# Design review: a minibinder against a bacterial hydrolase

## The starting design and how it sits

The target is a bacterial hydrolase, or possibly one domain of it, and the binder is a helical protein of 66 residues.

Target sequence: MNTANVTLELEDAALPGDLAMPDRPSGVVLFAHGSGSSRHSPRNRAVAAGLNRAGIGTLLIDLLTAREGEADEATRELRFDIGLLTRRLVGAVDWLAAAPATAGSPIGLFGASTGAAAALAAAAERRDRVAAVVSRGGRPDLAGAALERVHAPVLLIVGARDPDVLQLNDRATDRMRHATHRLEIVPGASHLFEEPGTLEQATDMAVRWFGHYLKHPVTA

Starting design: GQRRFVREFFAAAKRGASFEELVAIARRAFPEDPEITRSFVRYILESAVKDGFLDVSLEELRRRVR

The two are predicted to dock like this:
């Protein structure tokens, strides 16, 4: 297992990231954190650890710079800007495709909450580079028309105690006209998956999804 | 664009604007997806109350977002 703190030099920002690559990785999963969160999200780090144990690399990044994060704490203006978050993820996908440590690995995206919308929009914009997407407690509906252009297989994971989000996820599948998709419900889970055992179930689902589709990429 | 929406939105929310007024503000920012706007408005408001960004109780918020 090789771990590194990296800086992604993107067109419009330099973003910090935590890269973890097993010795013979079957792929690499880029994490899009939810609103008000960062690369340090305890929940995303737990999912990443599960992926690492299964031989899948992970990259957790900040979607906002430190300066942007400070501004966002004062105003909440940036955390809800799906367009900005999408551009940052597209840049990070391109970075993974070019970086020596990851260039040979198929790329998956994992998104939480608003990060899921950005992940799906990024997958739509980089159809030839993104092999699979997983959303946990996500808002895929906020990706809008981009959902119609996603071809990568999509797993939507929602807690049973999160009915409004469940309805939104279910309705979002109607727009996924090209992507294989599945909606999985975790019993006892609320929006954040903080209830005992629920994040582990979501992690197992993500491990199975990426374990399958990073080895067997679906092309349109 | 969307940054201006959030500033206007929270200014109105702090003045006690109705849920429908807040939805109207959000709808101007997301004209292509009007069906998701109400759910997004609820999400933003709940997040802001839980974070203390809005000085409103959860009970009061629930009355506003029915």
């Amino acid at each position: 297992m090789n771990t590194a703190n990296v800086t992604l030099e993107l067109e419009d920002a330099a973003l910090p990231g935590d890269l973890a690559m097993p010795d013979r990785p079957s792929g690499v999963v880029l994490f899009a954190h939810g609103s008000g969160s960062s690369r340090h999200s305890p929940r995303n780090r737990a999912v990443a650890a599960g992926l690492n144990r299964a031989g899948i690399g992970t990259l957790l990044i900040d979607l906002l710079t430190a300066r942007e994060g400070e501004a966002d704490e004062a105003t909440r203006e940036l955390r809800f800007d799906i367009g900005l978050l999408t551009r940052r993820l597209v840049g990070a996908v391109d970075w993974l495709a070019a970086a020596p440590a990851t260039a040979g690995s198929p790329i998956g995206l994992f998104g939480a909450s608003t990060g899921a919308a950005a992940a799906l929009a990024a997958a739509a914009e980089r159809r030839d580079r993104v092999a699979a997407v997983v959303s946990r407690g996500g808002r895929p509906d906020l990706a809008g028309a981009a959902l119609e252009r996603v071809h990568a297989p999509v797993l939507l994971i929602v807690g049973a105690r999160d009915p409004d989000v469940l309805q939104l996820n279910d309705r979002a599948t109607d727009r996924m006209r090209h992507a294989t998709h599945r909606l999985e419900i975790v019993p006892g889970a609320s929006h954040l998956f903080e209830e005992p055992g629920t994040l582990e179930q979501a992690t197992d689902m993500a491990v199975r999804w990426f374990g399958h589709y990073l080895k067997h990429p679906v092309t349109a | 664009g969307q940054r201006r929406f959030v500033r206007e939105f929270f200014a109105a929310a702090k003045r006690g604007a109705s849920f429908e007024e807040l939805v109207a503000i959000a709808r101007r920012a997301f004209p292509e997806d009007p069906e998701i706007t109400r759910s997004f408005v609820r999400y933003i408001l709940e997040s802001a109350v839980k974070d203390g960004f809005l000085d409103v109780s959860l009970e009061e918020l629930r009355r506003r977002v029915r």

Every structure and every effect on binding described here comes from computational prediction, not from measurement.

The binder meets the target mainly through its first and third helices. On helix 1, Arg3 and Arg7 form salt bridges with target Asp81 and Glu77 respectively, Val6 rests against target Glu77, and Phe10 lies on target Arg76. Binder Phe53, in a loop, covers target Ala74, Thr75 and Arg76.

Along helix 3, Ile36 touches target Asp141 and Leu142, while Phe40, Tyr43 and Ile44 gather around target Phe80. Salt bridges flank this stretch. Binder Asp33 and Glu35 pair with target Arg175 and Arg171 at one end, and binder Asp51 pairs with target Arg76 and Arg79 at the other.

Each step is made on the working design, the best so far, and is compared with it.

## Helix 3 and the middle of the interface

Step 1 changes binder Ile36 to Val and gives a predicted gain. Isoleucine sits against target Asp141 and Leu142, whereas valine, one carbon smaller, only grazes those residues, Gly144 and Arg175. Less bulk may let the helix settle more comfortably, though the lighter contacts do not explain the gain on their own. Val36 is carried forward.

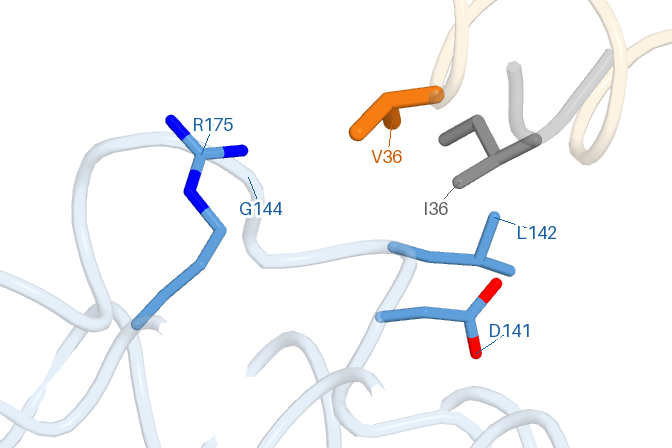
Binder Ile36 to Val, with the old side chain in gray, the new one in orange, and target Asp141, Leu142, Gly144 and Arg175 in blue. Each close-up shows one of several predicted models, with close polar atoms joined by dashes; the description keeps to bonds found in a majority of the models.

Step 2 combines Phe19 to Tyr on helix 2 with Phe40 to Ile and Tyr43 to Leu on helix 3. The result is a large predicted loss. In the working design, Phe19 has no lasting target contact, Phe40 touches target Phe80, Ile82 and Leu142, and Tyr43 touches target Phe80, Thr114 and Arg139. The variant cannot be placed reliably on the target. Removing both rings may leave this arrangement unsupported, but no single substitution can be blamed, and none is kept.

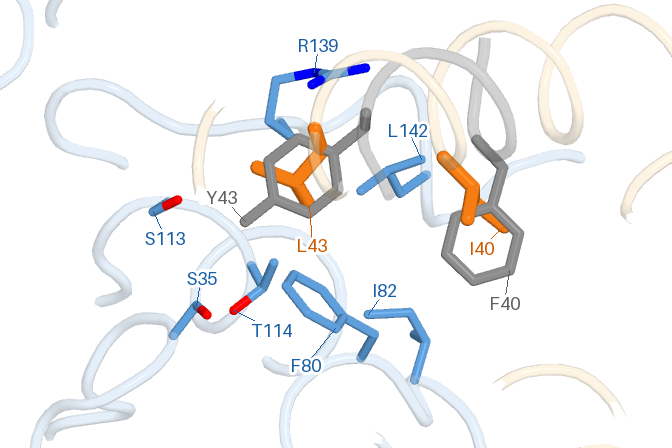
Binder Tyr43 to Leu and Phe40 to Ile, with target residues including Phe80, Thr114, Arg139 and Leu142.

Step 3 tries Phe10 to Leu, Phe40 to Tyr and Tyr43 to Arg, also at a large predicted loss. All three original rings touch target Phe80, and Phe10 also lies on target Arg76. The variant's placement is too uncertain to read new contacts from it. Shrinking one ring position while making the others more polar plausibly disrupts the cluster, and the working design stands.

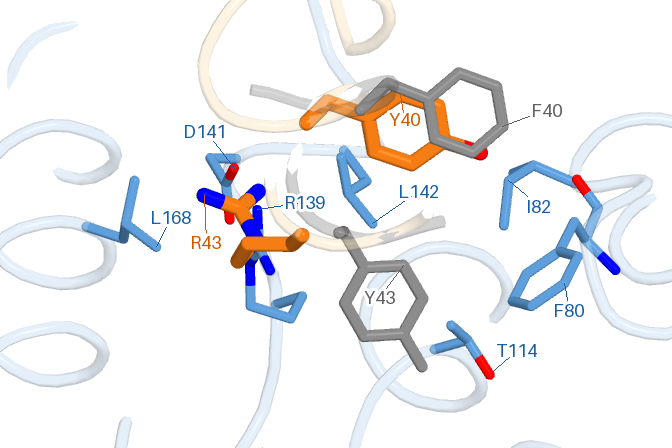
Binder Tyr43 to Arg and Phe40 to Tyr, with the variant laid onto the earlier pose near target Phe80, Arg139, Asp141 and Leu142.

Step 4 changes Ser39 to Ile, Tyr43 to Leu and Ser47 to Glu along one face of helix 3, producing a large predicted gain. The binder shifts on the target. Position 39 trades hydrogen bonds with target Arg139 and Asp141 for packing against Asp164, Gln167 and Leu168. Position 43 leaves target Phe80 and Thr114 and now lies against Arg139, Asp164 and Val165. Where Ser47 touched target Phe80, Glu47 forms salt bridges with target Arg76 and Arg79 and a hydrogen bond to target Ser35.

Elsewhere, binder Arg3 gains a salt bridge with target Asp81, Val36 reaches target Leu168, and Phe40 leaves target Phe80. The likely benefit is that aliphatic side chains cover a partly nonpolar patch while an acid meets a basic one, although this step cannot separate the contributions. All three substitutions enter the working design.

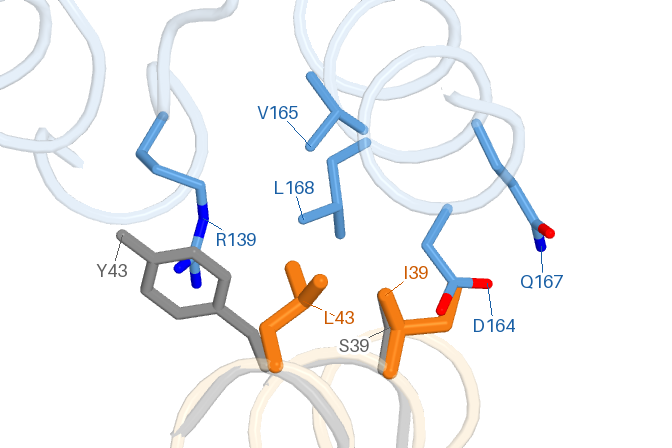
Binder Tyr43 to Leu and Ser39 to Ile, with the old binder laid onto the new pose beside target Arg139, Asp164, Val165, Gln167 and Leu168.

## Helix 3 and its flanking loops

Step 5, Asp33 to Pro in the loop before helix 3, leaves predicted binding about the same. The aspartate's salt bridge, now with target Arg171, gives way to a glancing contact, and binder Val36 loses target Leu168. This peripheral charge pair appears to contribute little. The working design retains Asp33.

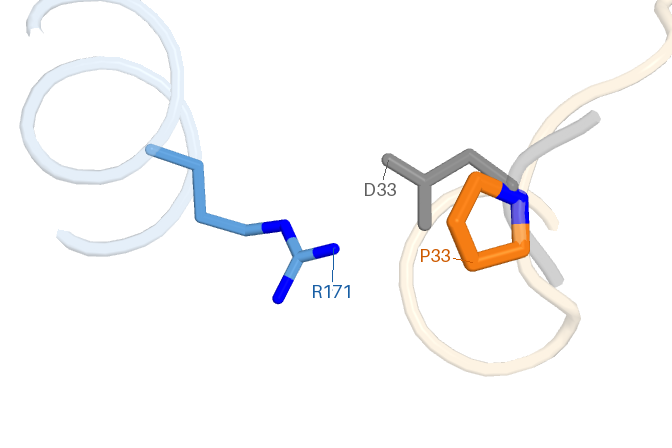
Binder Asp33 to Pro beside target Arg171.

Step 6 changes Glu47 to Met on helix 3, and a large predicted loss follows. The hydrogen bond to target Ser35 and the salt bridges with target Arg76 and Arg79 disappear, leaving methionine just brushing target His191. Binder Ala48 also loses contact with target Arg76. Methionine has comparable reach but no charge, which suggests that the carboxylate is what suits this site. Glu47 stays.

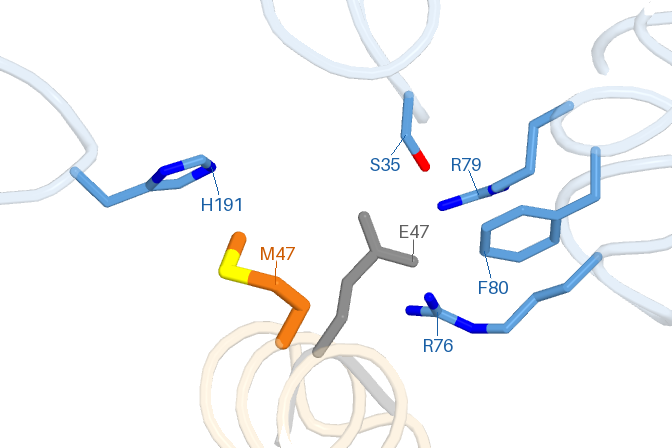
Binder Glu47 to Met among target Ser35, Arg76, Arg79, Phe80 and His191.

Step 7 makes Phe40 to Ile alone and yields a predicted gain. The ring's contacts with target Arg139 and Leu142 are replaced by one with Asp141, and binder Phe30 now meets target Leu142. Binder Glu47 loses its bridge to target Arg79, so that pairing seems dispensable. A smaller side chain may fit the shifted helix better, and Ile40 is carried forward. The working design now holds two substitutions from step 2, a reminder that a loss for a group does not rule out its members in another setting.

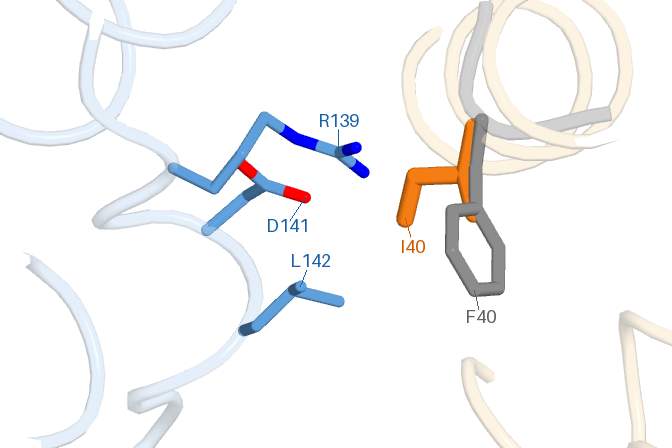
Binder Phe40 to Ile with target Arg139, Asp141 and Leu142.

Step 8 changes Asp55 to Pro in the loop after helix 3, with essentially no predicted effect. Neither residue makes a persistent contact with the target, and the loop seems to tolerate proline's restricted backbone. The substitution is not kept.

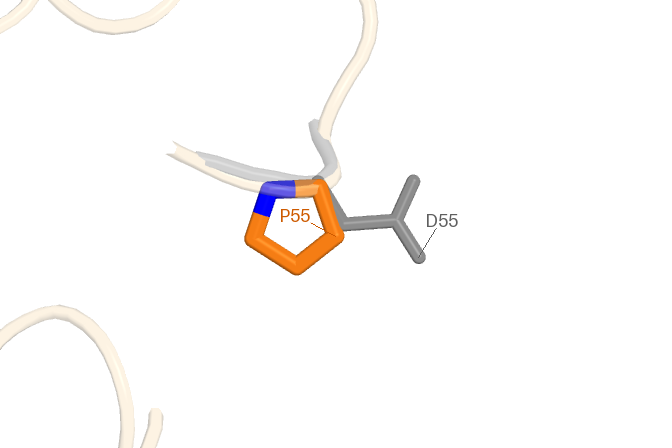
Binder Asp55 to Pro, with no target residue near enough to be drawn.

Step 9, Ala48 to Gly on helix 3, brings a predicted loss. Alanine's methyl group rests on target Arg76, which glycine hardly reaches. Binder Val6 gains a contact with that arginine and Glu47 regains target Arg79, but these do not compensate. Both the missing methyl and glycine's poor helix-forming tendency could contribute, and Ala48 remains.

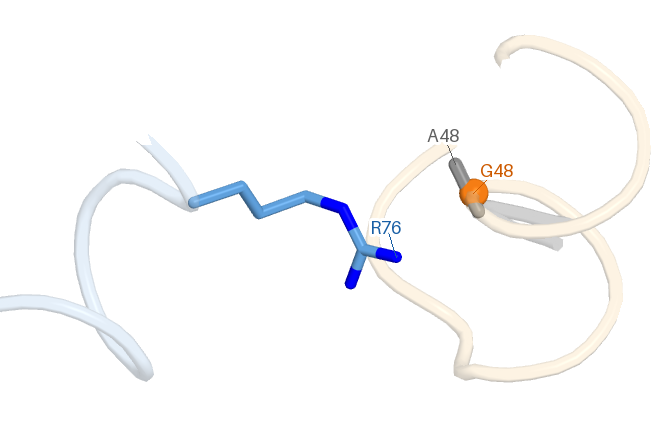
Binder Ala48 to Gly next to target Arg76.

## Helix 1 and the target stretch around Arg76

In step 10, Arg3 to Asn on helix 1 gives a predicted loss. Arginine lies along target Glu77 and Leu78 and forms a salt bridge with Asp81. Asparagine still touches target Asp81 and hydrogen-bonds to it, but misses the other two residues. Length and positive charge probably both matter on this acidic stretch, and Arg3 is retained.

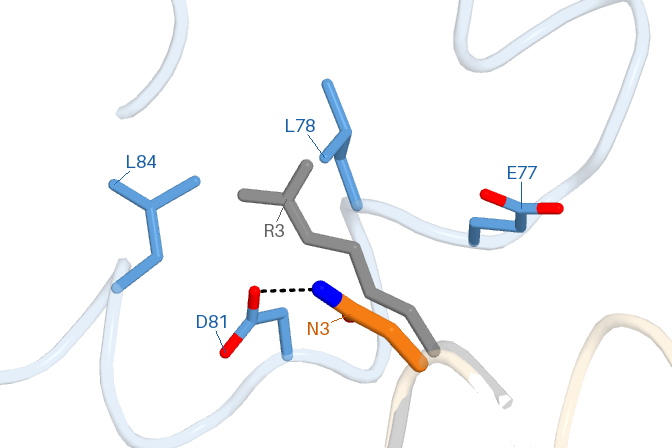
Binder Arg3 to Asn with target Glu77, Leu78, Asp81 and Leu84.

Step 11 joins Arg3 to Leu, Glu47 to Asn and Phe53 to Tyr, and the predicted loss is large. Leu3 keeps only the contact with target Glu77. Asn47 scarcely reaches target Arg76 and lacks the hydrogen bond to target Ser35. Tyr53 stays on target Arg76 but leaves Ala74 and Thr75. Given steps 6 and 10, the two removed charges are likely contributors, while the tyrosine's own effect is unknown. The set is dropped.

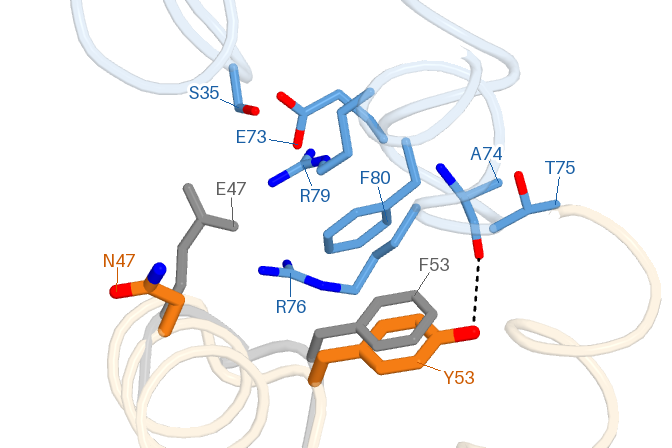
Binder Phe53 to Tyr and Glu47 to Asn, with target residues including Ser35, Ala74, Thr75, Arg76 and Arg79.

Step 12 changes Phe10 to Tyr on helix 1, for a predicted loss. The ring remains against target Arg76 and adds a hydrogen bond to it. However, binder Ala48 loses that arginine, Asp51 loses its bridge to target Arg79, and Phe53 loses target Ala74. Accommodating the hydroxyl seems to cost the neighbours more than the new bond returns. Phe10 stays.

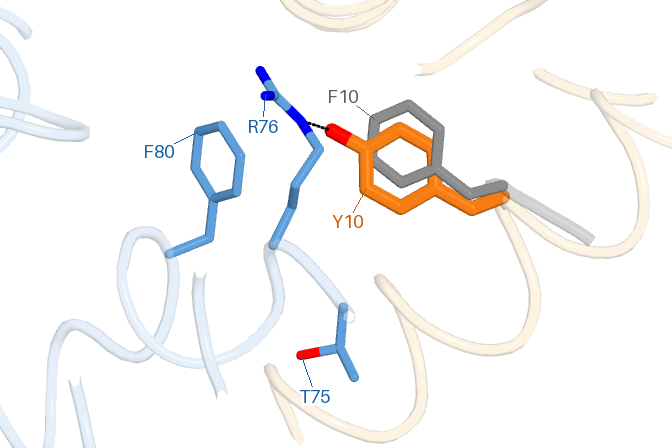
Binder Phe10 to Tyr near target Thr75, Arg76 and Phe80.

## The rim and positions away from the target

Step 13 combines Ala11 to Glu on helix 1, Glu20 to Asp on helix 2, Asp33 to Pro in the loop and Thr37 to Val on helix 3. Together they give a predicted gain. Positions 11, 20 and 37 make no stable target contact before or after, and Pro33 again gives up the salt bridge with target Arg171. Binder Val6 gains target Arg76, while Ile40 loses target Asp141 and Gln2 loses a hydrogen bond to the backbone of target Ile82.

These contacts do not explain the gain. An effect on the binder's own fold is possible, but only Pro33 has been tried alone, and it was neutral. All four substitutions are carried forward.

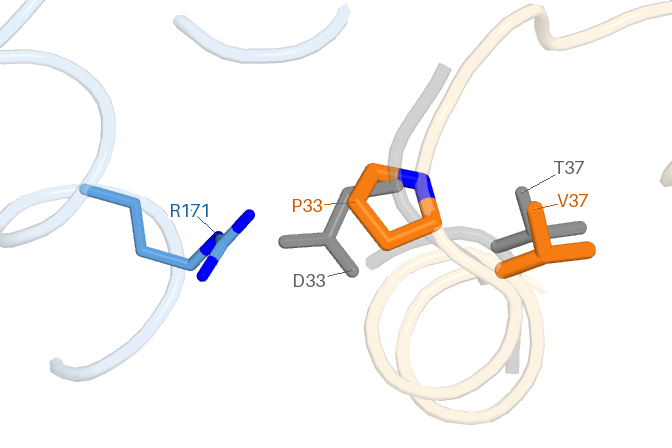
Binder Asp33 to Pro and Thr37 to Val, shown with target Arg171.

## The contact faces of helices 1 and 3

Step 14 changes Gln2 to Phe, Arg3 to Ala and Val6 to Lys near the start of helix 1, causing a large predicted loss. Beforehand, Gln2 skims target Phe80 and Asp81, Arg3 bridges to target Asp81, and Val6 nestles among target Arg76, Glu77 and Phe80. No dependable bound arrangement emerges for the variant. Removing Arg3 while placing a long positive side chain near target Arg76 is a plausible cause, though the effects are not separated. None is kept.

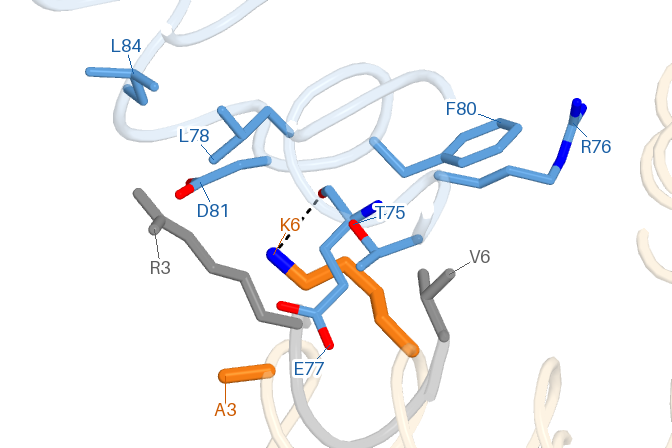
Binder Val6 to Lys and Arg3 to Ala, with target residues including Arg76, Glu77, Leu78, Phe80 and Asp81.

Step 15 brings together Phe10 to Tyr, Leu43 to Glu and Asp51 to Glu, and it too registers a large predicted loss. Tyr10 again hydrogen-bonds to target Arg76, and Glu51 preserves the bridges to target Arg76 and Arg79. Glu43 still touches target Asp164 and Val165, but loses Arg139 and puts a negative charge close to target Asp162 and Asp164. Repulsion there may add to the cost already seen for Tyr10. The working design is unchanged.

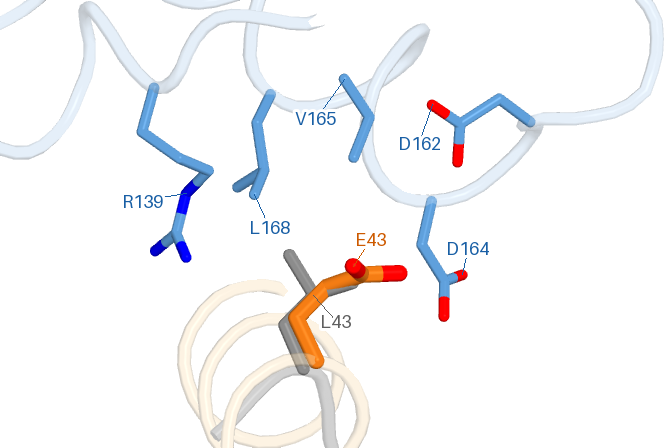
Binder Leu43 to Glu among target Arg139, Asp162, Asp164, Val165 and Leu168.

Step 16, Gln2 to Ile on helix 1, comes out about level in predicted binding. Isoleucine makes fuller contact with target Phe80 and Asp81 than glutamine does, and binder Glu47 recovers its bridge to target Arg79. The added contacts bring no evident benefit, so Gln2 remains.

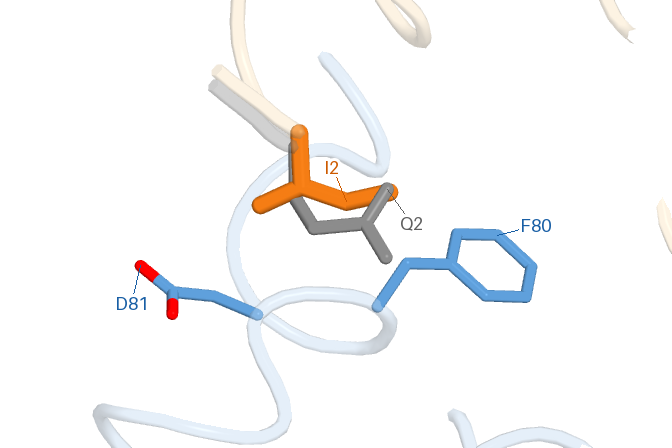
Binder Gln2 to Ile beside target Phe80 and Asp81.

Step 17 makes Phe10 to Leu alone, and the outcome is a large predicted loss. Leucine still touches target Arg76, and binder Asp51 gains a backbone hydrogen bond with that residue. Yet binder Val6 loses its contact with the arginine, Glu47 loses its salt bridge to it, and Ile44 leaves target Phe80. Taken with the tyrosine result, this suggests that a flat ring without a hydroxyl holds target Arg76 where several binder residues can engage it. Phe10 is retained.

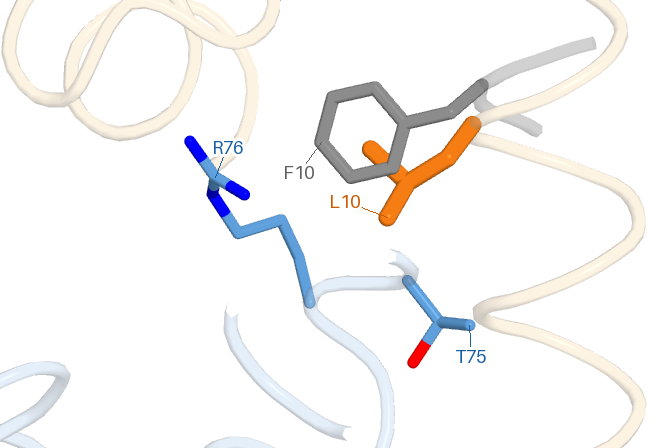
Binder Phe10 to Leu with target Thr75 and Arg76.

## The whole interface

The best design overall is the one from step 13, which shows a large predicted gain over the start and a confidently modelled interface. It carries Ala11 to Glu, Glu20 to Asp, Asp33 to Pro, Ile36 to Val, Thr37 to Val, Ser39 to Ile, Phe40 to Ile, Tyr43 to Leu and Ser47 to Glu.

Final design: GQRRFVREFFEAAKRGASFDELVAIARRAFPEPPEVVRIIVRLILEEAVKDGFLDVSLEELRRRVR

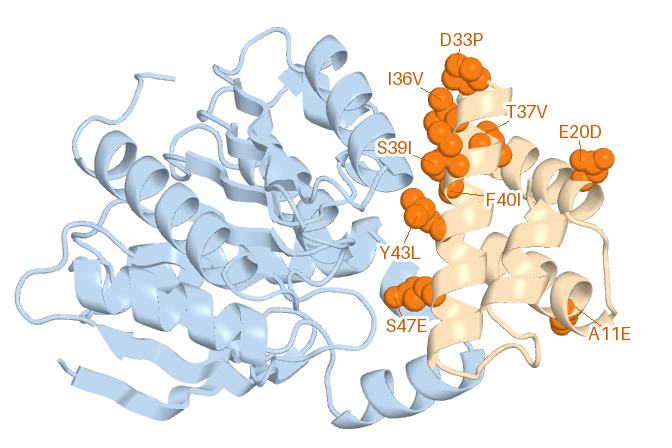
The final complex, with the target in pale blue, the binder in pale orange and the side chains that differ from the start as orange spheres.

The predictions favor a binder that surrounds target Arg76. The clearest preferences are phenylalanine at binder position 10 and glutamate at 47, which also reaches target Ser35, followed by alanine over glycine at 48. Binder Val6, Asp51 and Phe53 complete the enclosure, though none is tested alone. Alongside it, a long positive side chain is favored at position 3 to pair with target Asp81, while the untested binder Arg7 pairs with target Glu77.

On helix 3, the predictions favor aliphatic side chains in the shifted pose. Ile39 and Leu43, introduced together with Glu47, cover the target surface around Val165 and Leu168. Val36 and Ile40 each improve on a larger predecessor where they are tried. Binder positions 2, 33 and 55 tolerate the single substitutions made there.

The predictions argue against removing the charge at binder position 3 or 47, replacing Phe10 with leucine or tyrosine, or putting glycine at 48. On the weaker evidence of combined substitutions, they also disfavor lysine at position 6 and an acid at 43, where it faces target Asp162 and Asp164.